Side-chain changes in a minibinder against Xanthomonas lumazine synthase

The target is 6,7-dimethyl-8-ribityllumazine synthase from Xanthomonas oryzae pv. oryzae: MTHYEGDLRPPTARFAIIASRWNARITDVLVAGARQSLAGNGIGEDAIDVIRVPGAWEIPVAANRVAQSGQHGAIIALGCVIRGDTRHYEHVADLCAEGLMSVQLQTGVPVLNGVLAVERVEDAEARAGGSHGNKGEECALAALELVNLMELLP

The starting design is an 83-residue minibinder: SLKGLSPAQQTAYILNHFKIVGETMQERGESKKEVVEFLKYLFDLFRADGKHVDKEAFEKFLAAFQVQYDKDQIAAGNPPSNN

In silico complex, binder last:
């Protein structure tokens, strides 16, 4: 029996952060969390690309283009959809997640889903540096672990 | 991550986080006034949440950030704005 597990050592890889502009005050904090976490784990700013898109709906198409480039070890998707921003905010979040899963499977590039889908802005704030941490930081740590794991897999 | 950090280390980590937030907002074209107001809001939010961020250190950070913001704008061909 062989066990495979990624660590947080800095891989020789580029990282892409794709962030929606909608609810920018939330997503800017998520982006900062991801950037700081990558930097704190030895990833230089010259190895990080930040891509801005209008909303969560546009994240999968941008992720597909970035993944197809073959230049990145992982993609970190960051967004925020709050009830009241759209009549069907859960639907937007679900379709975004489905699109990101498709990108991963078609390209083999890990995509970390940090798109928040919440009923109230306070719930988003709690996960963007508040009481529940920073989802961008969490996604960046998972991206590091996953890149390192993929290097170990046969 | 703030786990296991001293109060001084937590302040340094949080202020670096605020720096990156401010840079991200600036890259999107937010004015100095809007960035400063948001960073003050984050400072209040973090302290209300029980995180260790020293007020004097934040004030020094904010002054330095504004100086750097103006330098970045001059380098980009945008004269400084006092709002």
């Amino acid at each position: 029996m062989t066990h495979y597990e990624g660590d947080l050592r800095p891989p020789t890889a580029r990282f892409a952060i794709i962030a929606s502009r909608w609810n920018a005050r939330i997503t800017d904090v998520l982006v900062a969390g991801a950037r700081q976490s990558l930097a704190g784990n030895g990833i230089g700013e010259d190895a990080i690309d930040v891509i801005r898109v209008p909303g969560a709906w546009e994240i999968p198409v941008a992720a597909n283009r970035v993944a197809q480039s073959g230049q990145h070890g992982a993609i970190i998707a960051l967004g925020c959809v709050i009830r009241g921003d759209t009549r069907h905010y859960e639907h937007v979040a679900d379709l975004c997640a489905e699109g990101l899963m498709s990108v991963q499977l078609q390209t083999g590039v890990p995509v970390l889903n940090g798109v928040l889908a919440v009923e109230r802005v306070e719930d988003a704030e709690a996960r963007a540096g508040g009481s529940h941490g920073n989802k961008g930081e969490e996604c960046a740590l998972a991206a590091l672990e996953l890149v390192n794991l993929m290097e170990l897999l046969p | 991550s703030l786990k296991g950090l001293s109060p001084a280390q937590q302040t340094a980590y949080i202020l670096n986080h605020f720096k990156i937030v401010g840079e991200t907002m600036q890259e999107r074209g937010e004015s100095k006034k809007e960035v400063v107001e948001f960073l003050k809001y984050l400072f209040d939010l973090f302290r209300a949440d029980g995180k260790h961020v020293d007020k004097e250190a934040f004030e020094k950070f904010l002054a330095a950030f504004q100086v750097q913001y103006d330098k970045d704008q001059i380098a980009a061909g945008n004269p400084p704005s006092n709002n």

The site of interest centers on a target helix that carries small hydrophobic residues (Val29, Val31, Ala32) and Gly33 among the polar Arg25, Asp28, Arg35 and Gln36. Nearby on the target are Glu45, Arg52, Glu125, Glu137 and a loop that includes Ala128 to Ser131. All structures here are modeled, so every effect on binding is a prediction and not a measurement.

Each candidate makes one change to the incumbent, the best design so far. At first that is the starting design, which has no reliable placement on the target.

The first candidate has isoleucine in place of Thr24, a residue in the binder's first helix with no established target partner. It ranks worse. The change trades a hydroxyl for hydrocarbon bulk, but the placement remains uncertain, so no contact explains the result.

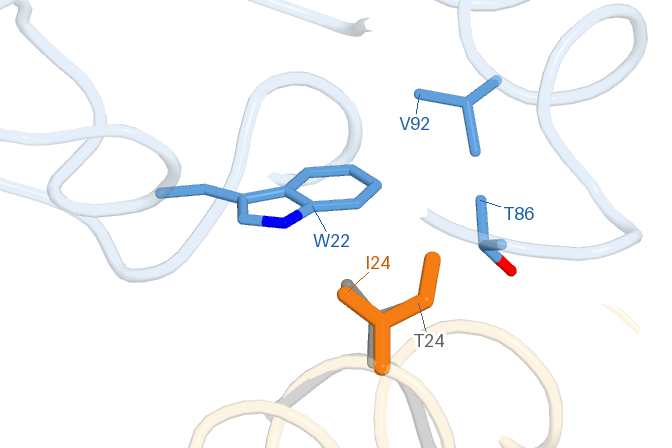
Isoleucine (orange) in place of binder Thr24 (gray), with the old binder overlaid on the new pose and target Trp22, Thr86 and Val92 in blue. Dashes in these pictures mark polar contacts in a single prediction; the text counts only contacts that most of the models share.

Next comes threonine in place of Asn16, also in the binder's first helix and without a known contact. Computed binding goes down, and the pose stays unsettled. Threonine branches at its beta carbon, which helices tend to dislike, though that is only a guess at the cause.

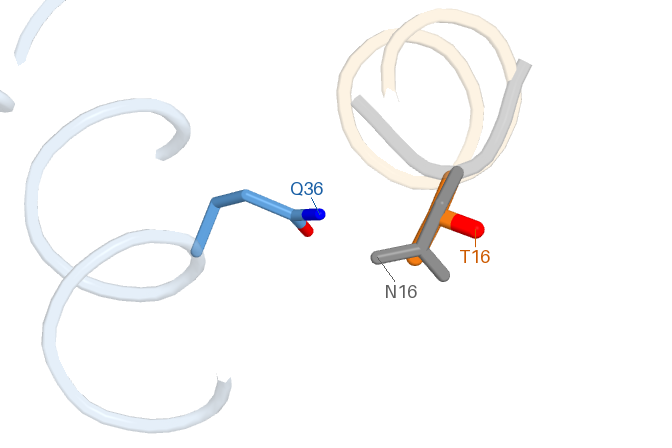
Threonine in place of binder Asn16, near target Gln36.

Tyrosine in place of Met25 exchanges a flexible side chain on the same binder helix, with no assignable partner, for an aromatic one. This is a poorer predicted binder. It has no dependable pose either, leaving the reason open.

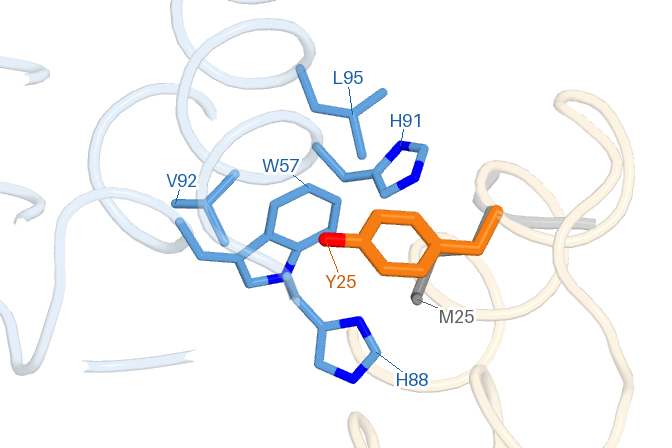
Tyrosine in place of binder Met25, with the old binder overlaid on the new pose near target Trp57, His88 and His91.

Another candidate puts tyrosine in place of the binder's Thr24, whose contacts are still undefined. It is predicted to bind worse. The large ring brings no trustworthy docking arrangement from which to read a cause.

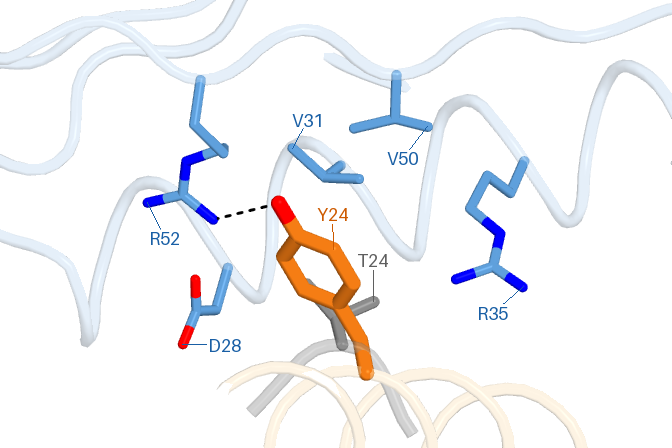
Tyrosine in place of binder Thr24, near target Asp28, Val31, Arg35 and Arg52.

Lysine in place of Tyr13 puts a positive charge on the binder's first helix, where the ring has no clear partner. The candidate ranks worse. Its position on the target is also unresolved, so the lost ring and the added charge cannot be told apart as causes.

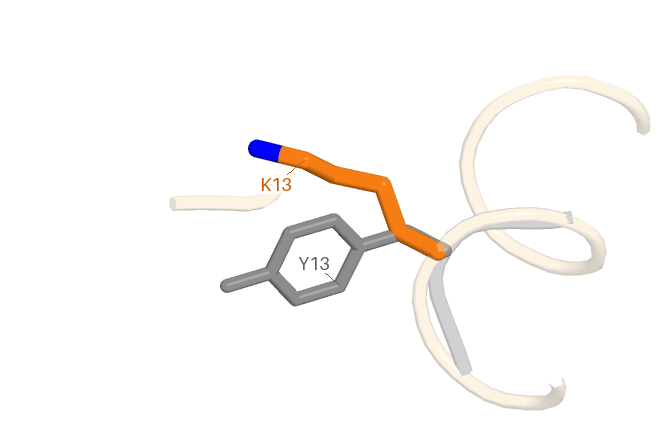
Lysine in place of binder Tyr13, with the old binder overlaid on the new pose and no target residue close enough to draw.

Histidine in place of Thr24 offers a polar ring at a binder position that still lacks defined contacts. The result is expected to be a weaker binder. Again there is no credible interface to interpret, and the starting design remains the incumbent.

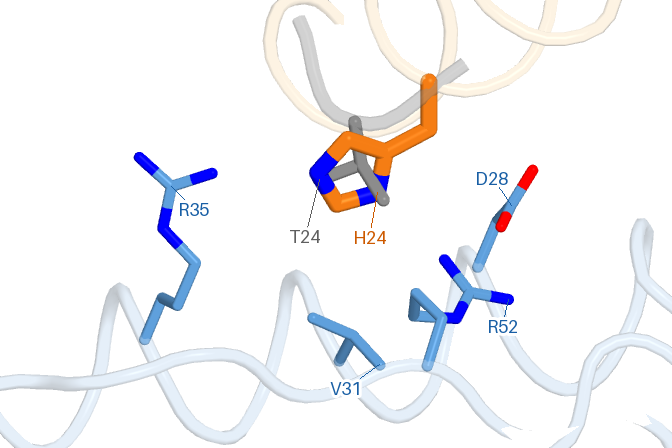
Histidine in place of binder Thr24, near target Asp28, Val31, Arg35 and Arg52.

In the binder's second helix, tyrosine in place of Phe46 adds a hydroxyl to a ring with no established contact. This candidate ranks better and becomes the incumbent. The binder now takes a defined pose, with its Tyr46 resting against target Gly129. A glycine leaves the loop's backbone exposed, and a ring with a polar tip plausibly suits that surface better than a purely hydrophobic one.

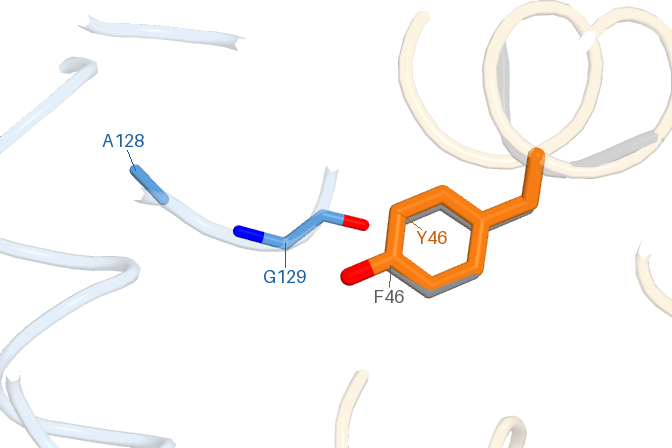
Tyrosine in place of binder Phe46, near target Ala128 and Gly129.

Phenylalanine in place of His17 alters a residue of the binder's first helix that lies against target Ala32 and hydrogen bonds to target Gln36, through both side chain and backbone. Computed binding goes up sharply, and the change is carried forward. Binder Phe17 covers target Val29, Ala32 and Gly33. These small residues probably form a shallow nonpolar patch that suits a flat hydrophobic ring. The gain comes despite the loss of histidine's hydrogen bonds and of the bond between binder Tyr41 and target Glu125. Exposed hydrogen bonds compete with water, so they can be worth less than good burial.

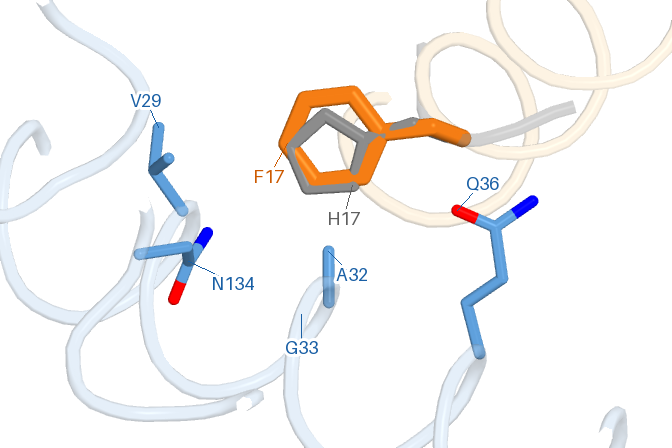
Phenylalanine in place of binder His17, near target Val29, Ala32, Gly33 and Gln36.

One turn along the binder helix, aspartate goes in place of Ile20, which nestles against target Ala32, Arg35 and Gln36. The candidate ranks far worse, and the binder no longer has a reliable pose. Target Arg35 might look like a partner for an acid, but the isoleucine probably covers nonpolar surface, including the carbon stems of those long side chains. A carboxylate there would shed water at a cost and replace little of the packing.

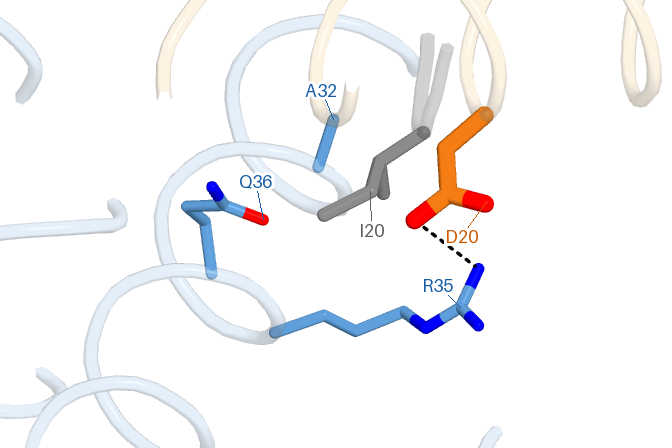
Aspartate in place of binder Ile20, near target Ala32, Arg35 and Gln36.

Phenylalanine in place of binder Ile20 presents a larger hydrophobic group to that same patch of target Ala32, Arg35 and Gln36. It is predicted to bind much worse. The ring reaches the same residues, but binder Met25 comes away from target Arg25, and binder Arg28 stops packing against target Arg52. The extra bulk may shift the helix and loosen contacts farther along it.

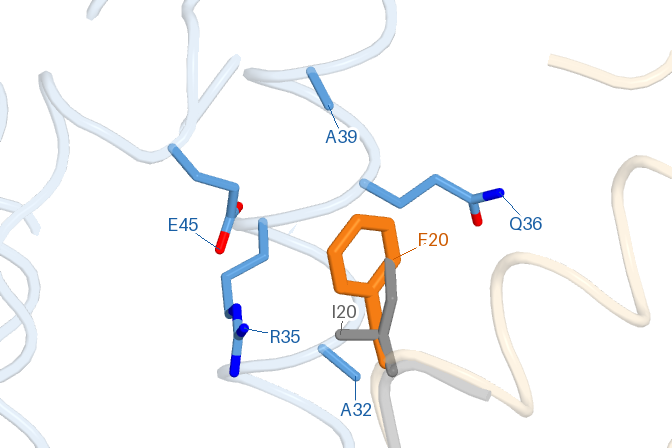
Phenylalanine in place of binder Ile20, near target Ala32, Arg35, Gln36 and Ala39.

Tyrosine in place of Arg28 changes the end of the binder's first helix. The arginine forms a salt bridge with target Asp28 and also lies against target Ala24 and the like-charged Arg52. Computed binding falls steeply. The tyrosine packs and hydrogen bonds only with target Arg52. Binder Tyr41 regains its bond to target Glu125, but binder Glu23 loses its salt bridge to target Arg35, and binder Tyr46 loses a hydrogen bond to the backbone of target Gly129. Such scattered effects suggest that accommodating the rigid ring disturbs how the whole binder sits.

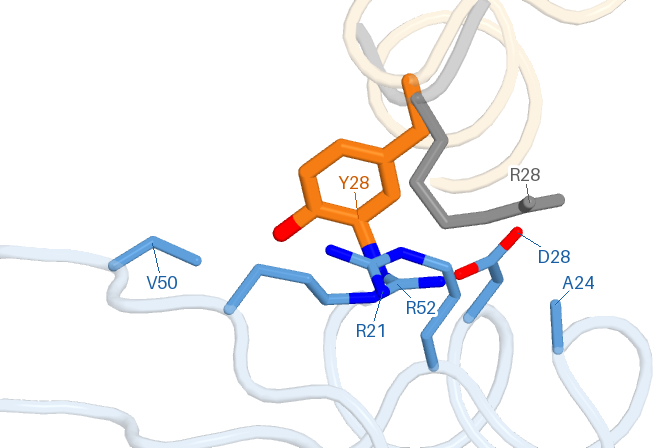
Tyrosine in place of binder Arg28, near target Ala24, Asp28 and Arg52.

Arginine in place of Leu45 changes a residue in the binder's second helix that makes no consistent target contact. This is a better predicted binder and the new incumbent. Binder Arg45 forms a salt bridge with target Glu125 and a hydrogen bond to the backbone of target Ala128, while the bond from binder Tyr41 to target Glu125 returns. The long, positive side chain seems to engage polar groups that leucine cannot, extending the interface at a previously idle position.

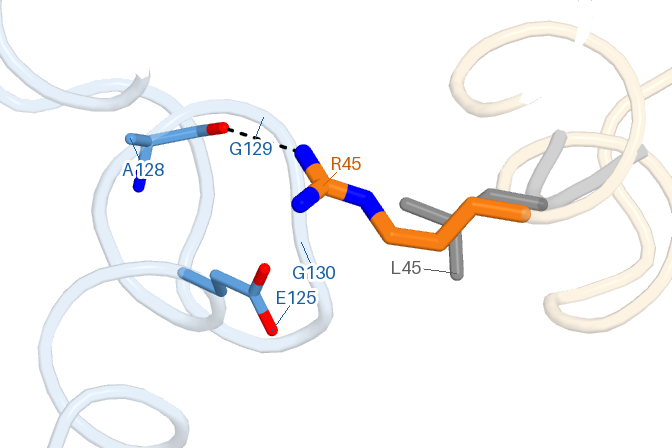
Arginine in place of binder Leu45, near target Glu125, Ala128, Gly129 and Gly130.

Lysine in place of Tyr13 comes up again, now in a binder whose tyrosine leans on target Gln36 and hydrogen bonds to it through the backbone. The candidate ranks worse. The lysine only grazes that glutamine. Binder Phe17 trades target Gly33 for Gln36, binder Val21 leaves target Val29, and binder Ser1 loses its backbone hydrogen bond to target Glu137. The tyrosine may help keep the neighboring hydrophobic residues in register.

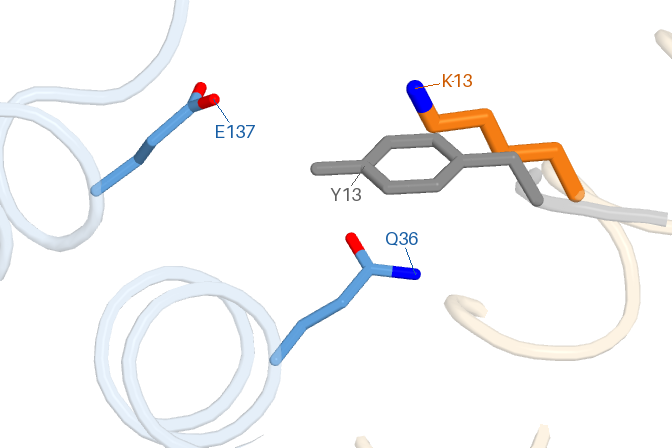
Lysine in place of binder Tyr13, near target Gln36 and Glu137.

Valine in place of binder Thr24 swaps a hydroxyl for a methyl group. The threonine touches target Asp28 and Val31 and hydrogen bonds to target Arg35. Computed binding is about the same, so the incumbent stays. Valine sits against target Asp28, Val31, Ala32 and Arg35, while the threonine's hydrogen bond and the link from binder Ser1 to target Glu137 disappear. Broader packing by a side chain of nearly the same shape probably offsets those losses.

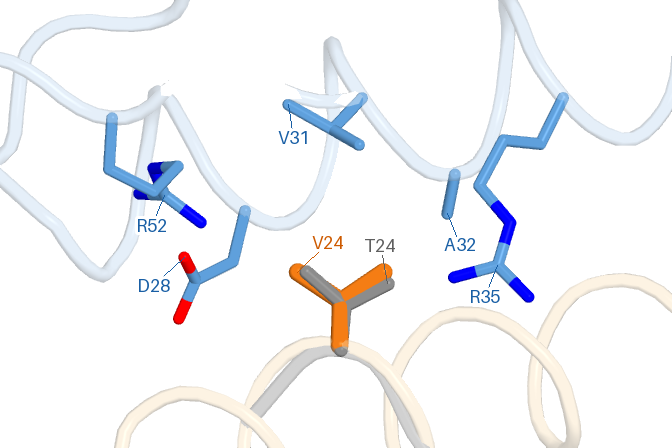
Valine in place of binder Thr24, near target Asp28, Val31, Ala32 and Arg35.

Aspartate in place of Glu23 shortens an acid on the binder's first helix that pairs with target Arg35 and lies near the similarly charged target Glu45. It is expected to be a weaker binder. The aspartate hardly reaches the arginine, and the salt bridge is gone. Contacts also shift at binder Arg28 and Arg45, and binder Ser1 releases target Glu137. Since the charge is unchanged, reach is the likely issue.

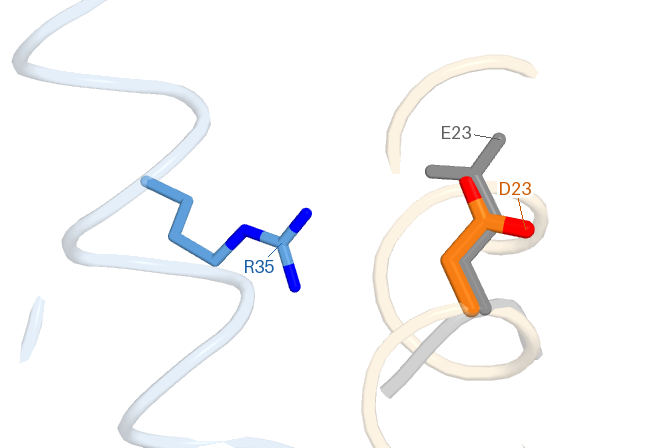
Aspartate in place of binder Glu23, near target Arg35.

Glutamine in place of binder Arg28 removes a charge that, in this incumbent, pairs with target Asp28 while lying near target Arg25 and against target Arg52. The candidate ranks about level, and the change is not kept. The glutamine touches only target Arg52, and binder Arg45 loses its bonds to target Glu125 and Ala128. Relief from repulsion may balance the lost attractions. This suggests that tyrosine's trouble here has more to do with shape than with the missing salt bridge, although the two changes are made on different incumbents.

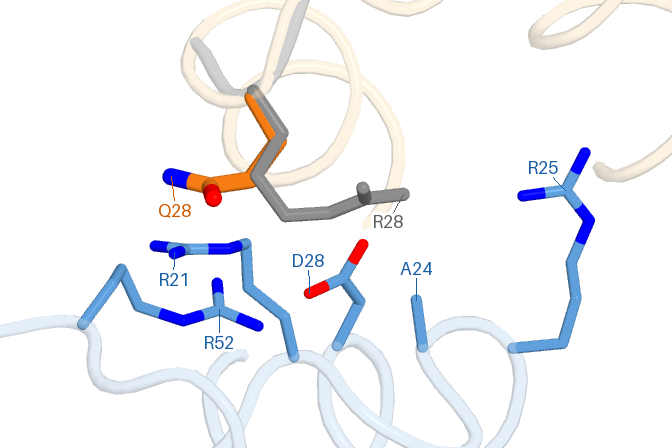
Glutamine in place of binder Arg28, near target Arg25, Asp28 and Arg52.

Methionine in place of binder Ile20 offers an unbranched hydrophobic chain where isoleucine meets target Ala32, Arg35 and Gln36. It is a far poorer predicted binder. Methionine touches the same residues, and binder Glu34 gains a salt bridge to target Arg25, but binder Arg45 loses its bridge to target Glu125 and binder Ser1 its bond to target Glu137. Taken with aspartate and phenylalanine, this implies that the position needs isoleucine's compact, branched shape as well as its hydrophobicity.

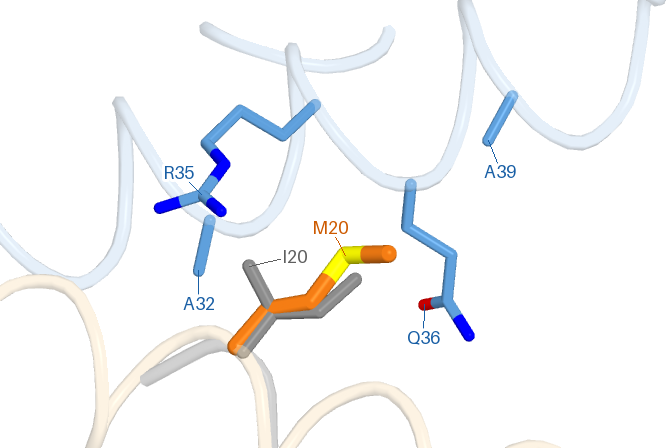
Methionine in place of binder Ile20, near target Ala32, Arg35, Gln36 and Ala39.

Glutamine in place of Asp49 lengthens and neutralizes a residue in the binder's second helix that just brushes target Gly130 and Ser131. Computed binding goes down. The glutamine settles against target Gly130 with no other interaction lost, so the contacts do not account for the drop.

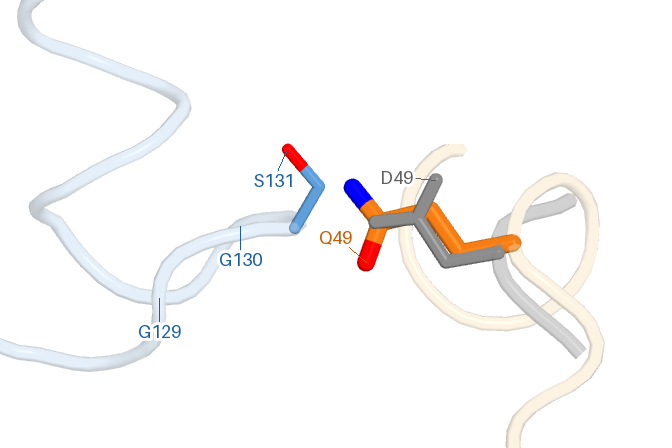
Glutamine in place of binder Asp49, near target Gly129, Gly130 and Ser131.

The best design overall carries tyrosine in place of Phe46, phenylalanine in place of His17 and arginine in place of Leu45. It ranks far better than the start and has a confidently predicted interface.

Its sequence is: SLKGLSPAQQTAYILNFFKIVGETMQERGESKKEVVEFLKYLFDRYRADGKHVDKEAFEKFLAAFQVQYDKDQIAAGNPPSNN

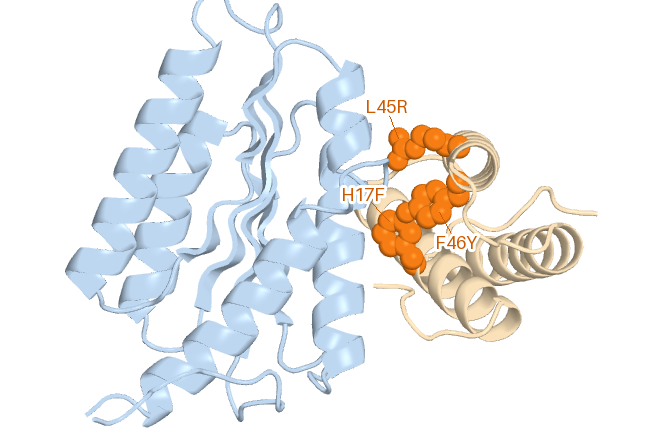
The whole final complex, with the target pale blue, the binder pale orange and the side chains that differ from the start as orange spheres.

Against this target, the predictions favor a binder helix with a closely fitted hydrophobic face. That means an aromatic ring at binder position 17 over target Val29, Ala32 and Gly33, and isoleucine at position 20 against target Ala32, Arg35 and Gln36. Binder Tyr13 flanks them at target Gln36. Binder Val21, Met25 and Phe38 add packing, though none is varied in the docked design.

Around that core, the predictions favor charged side chains long enough to reach their partners: glutamate at binder position 23 for target Arg35, and arginine at position 45 for target Glu125. They also prefer tyrosine to phenylalanine at binder position 46, beside the target's glycine-rich loop. There is some freedom at binder position 24, which accepts threonine or valine, and at 28, which accepts arginine or glutamine.

The binder changes they disfavor are aspartate, phenylalanine or methionine at 20, tyrosine at 28, lysine at 13, the shorter acid at 23 and glutamine at 49. Larger residues at 24, threonine at 16 and tyrosine at 25 also rank worse, though that evidence comes only from designs without a settled pose.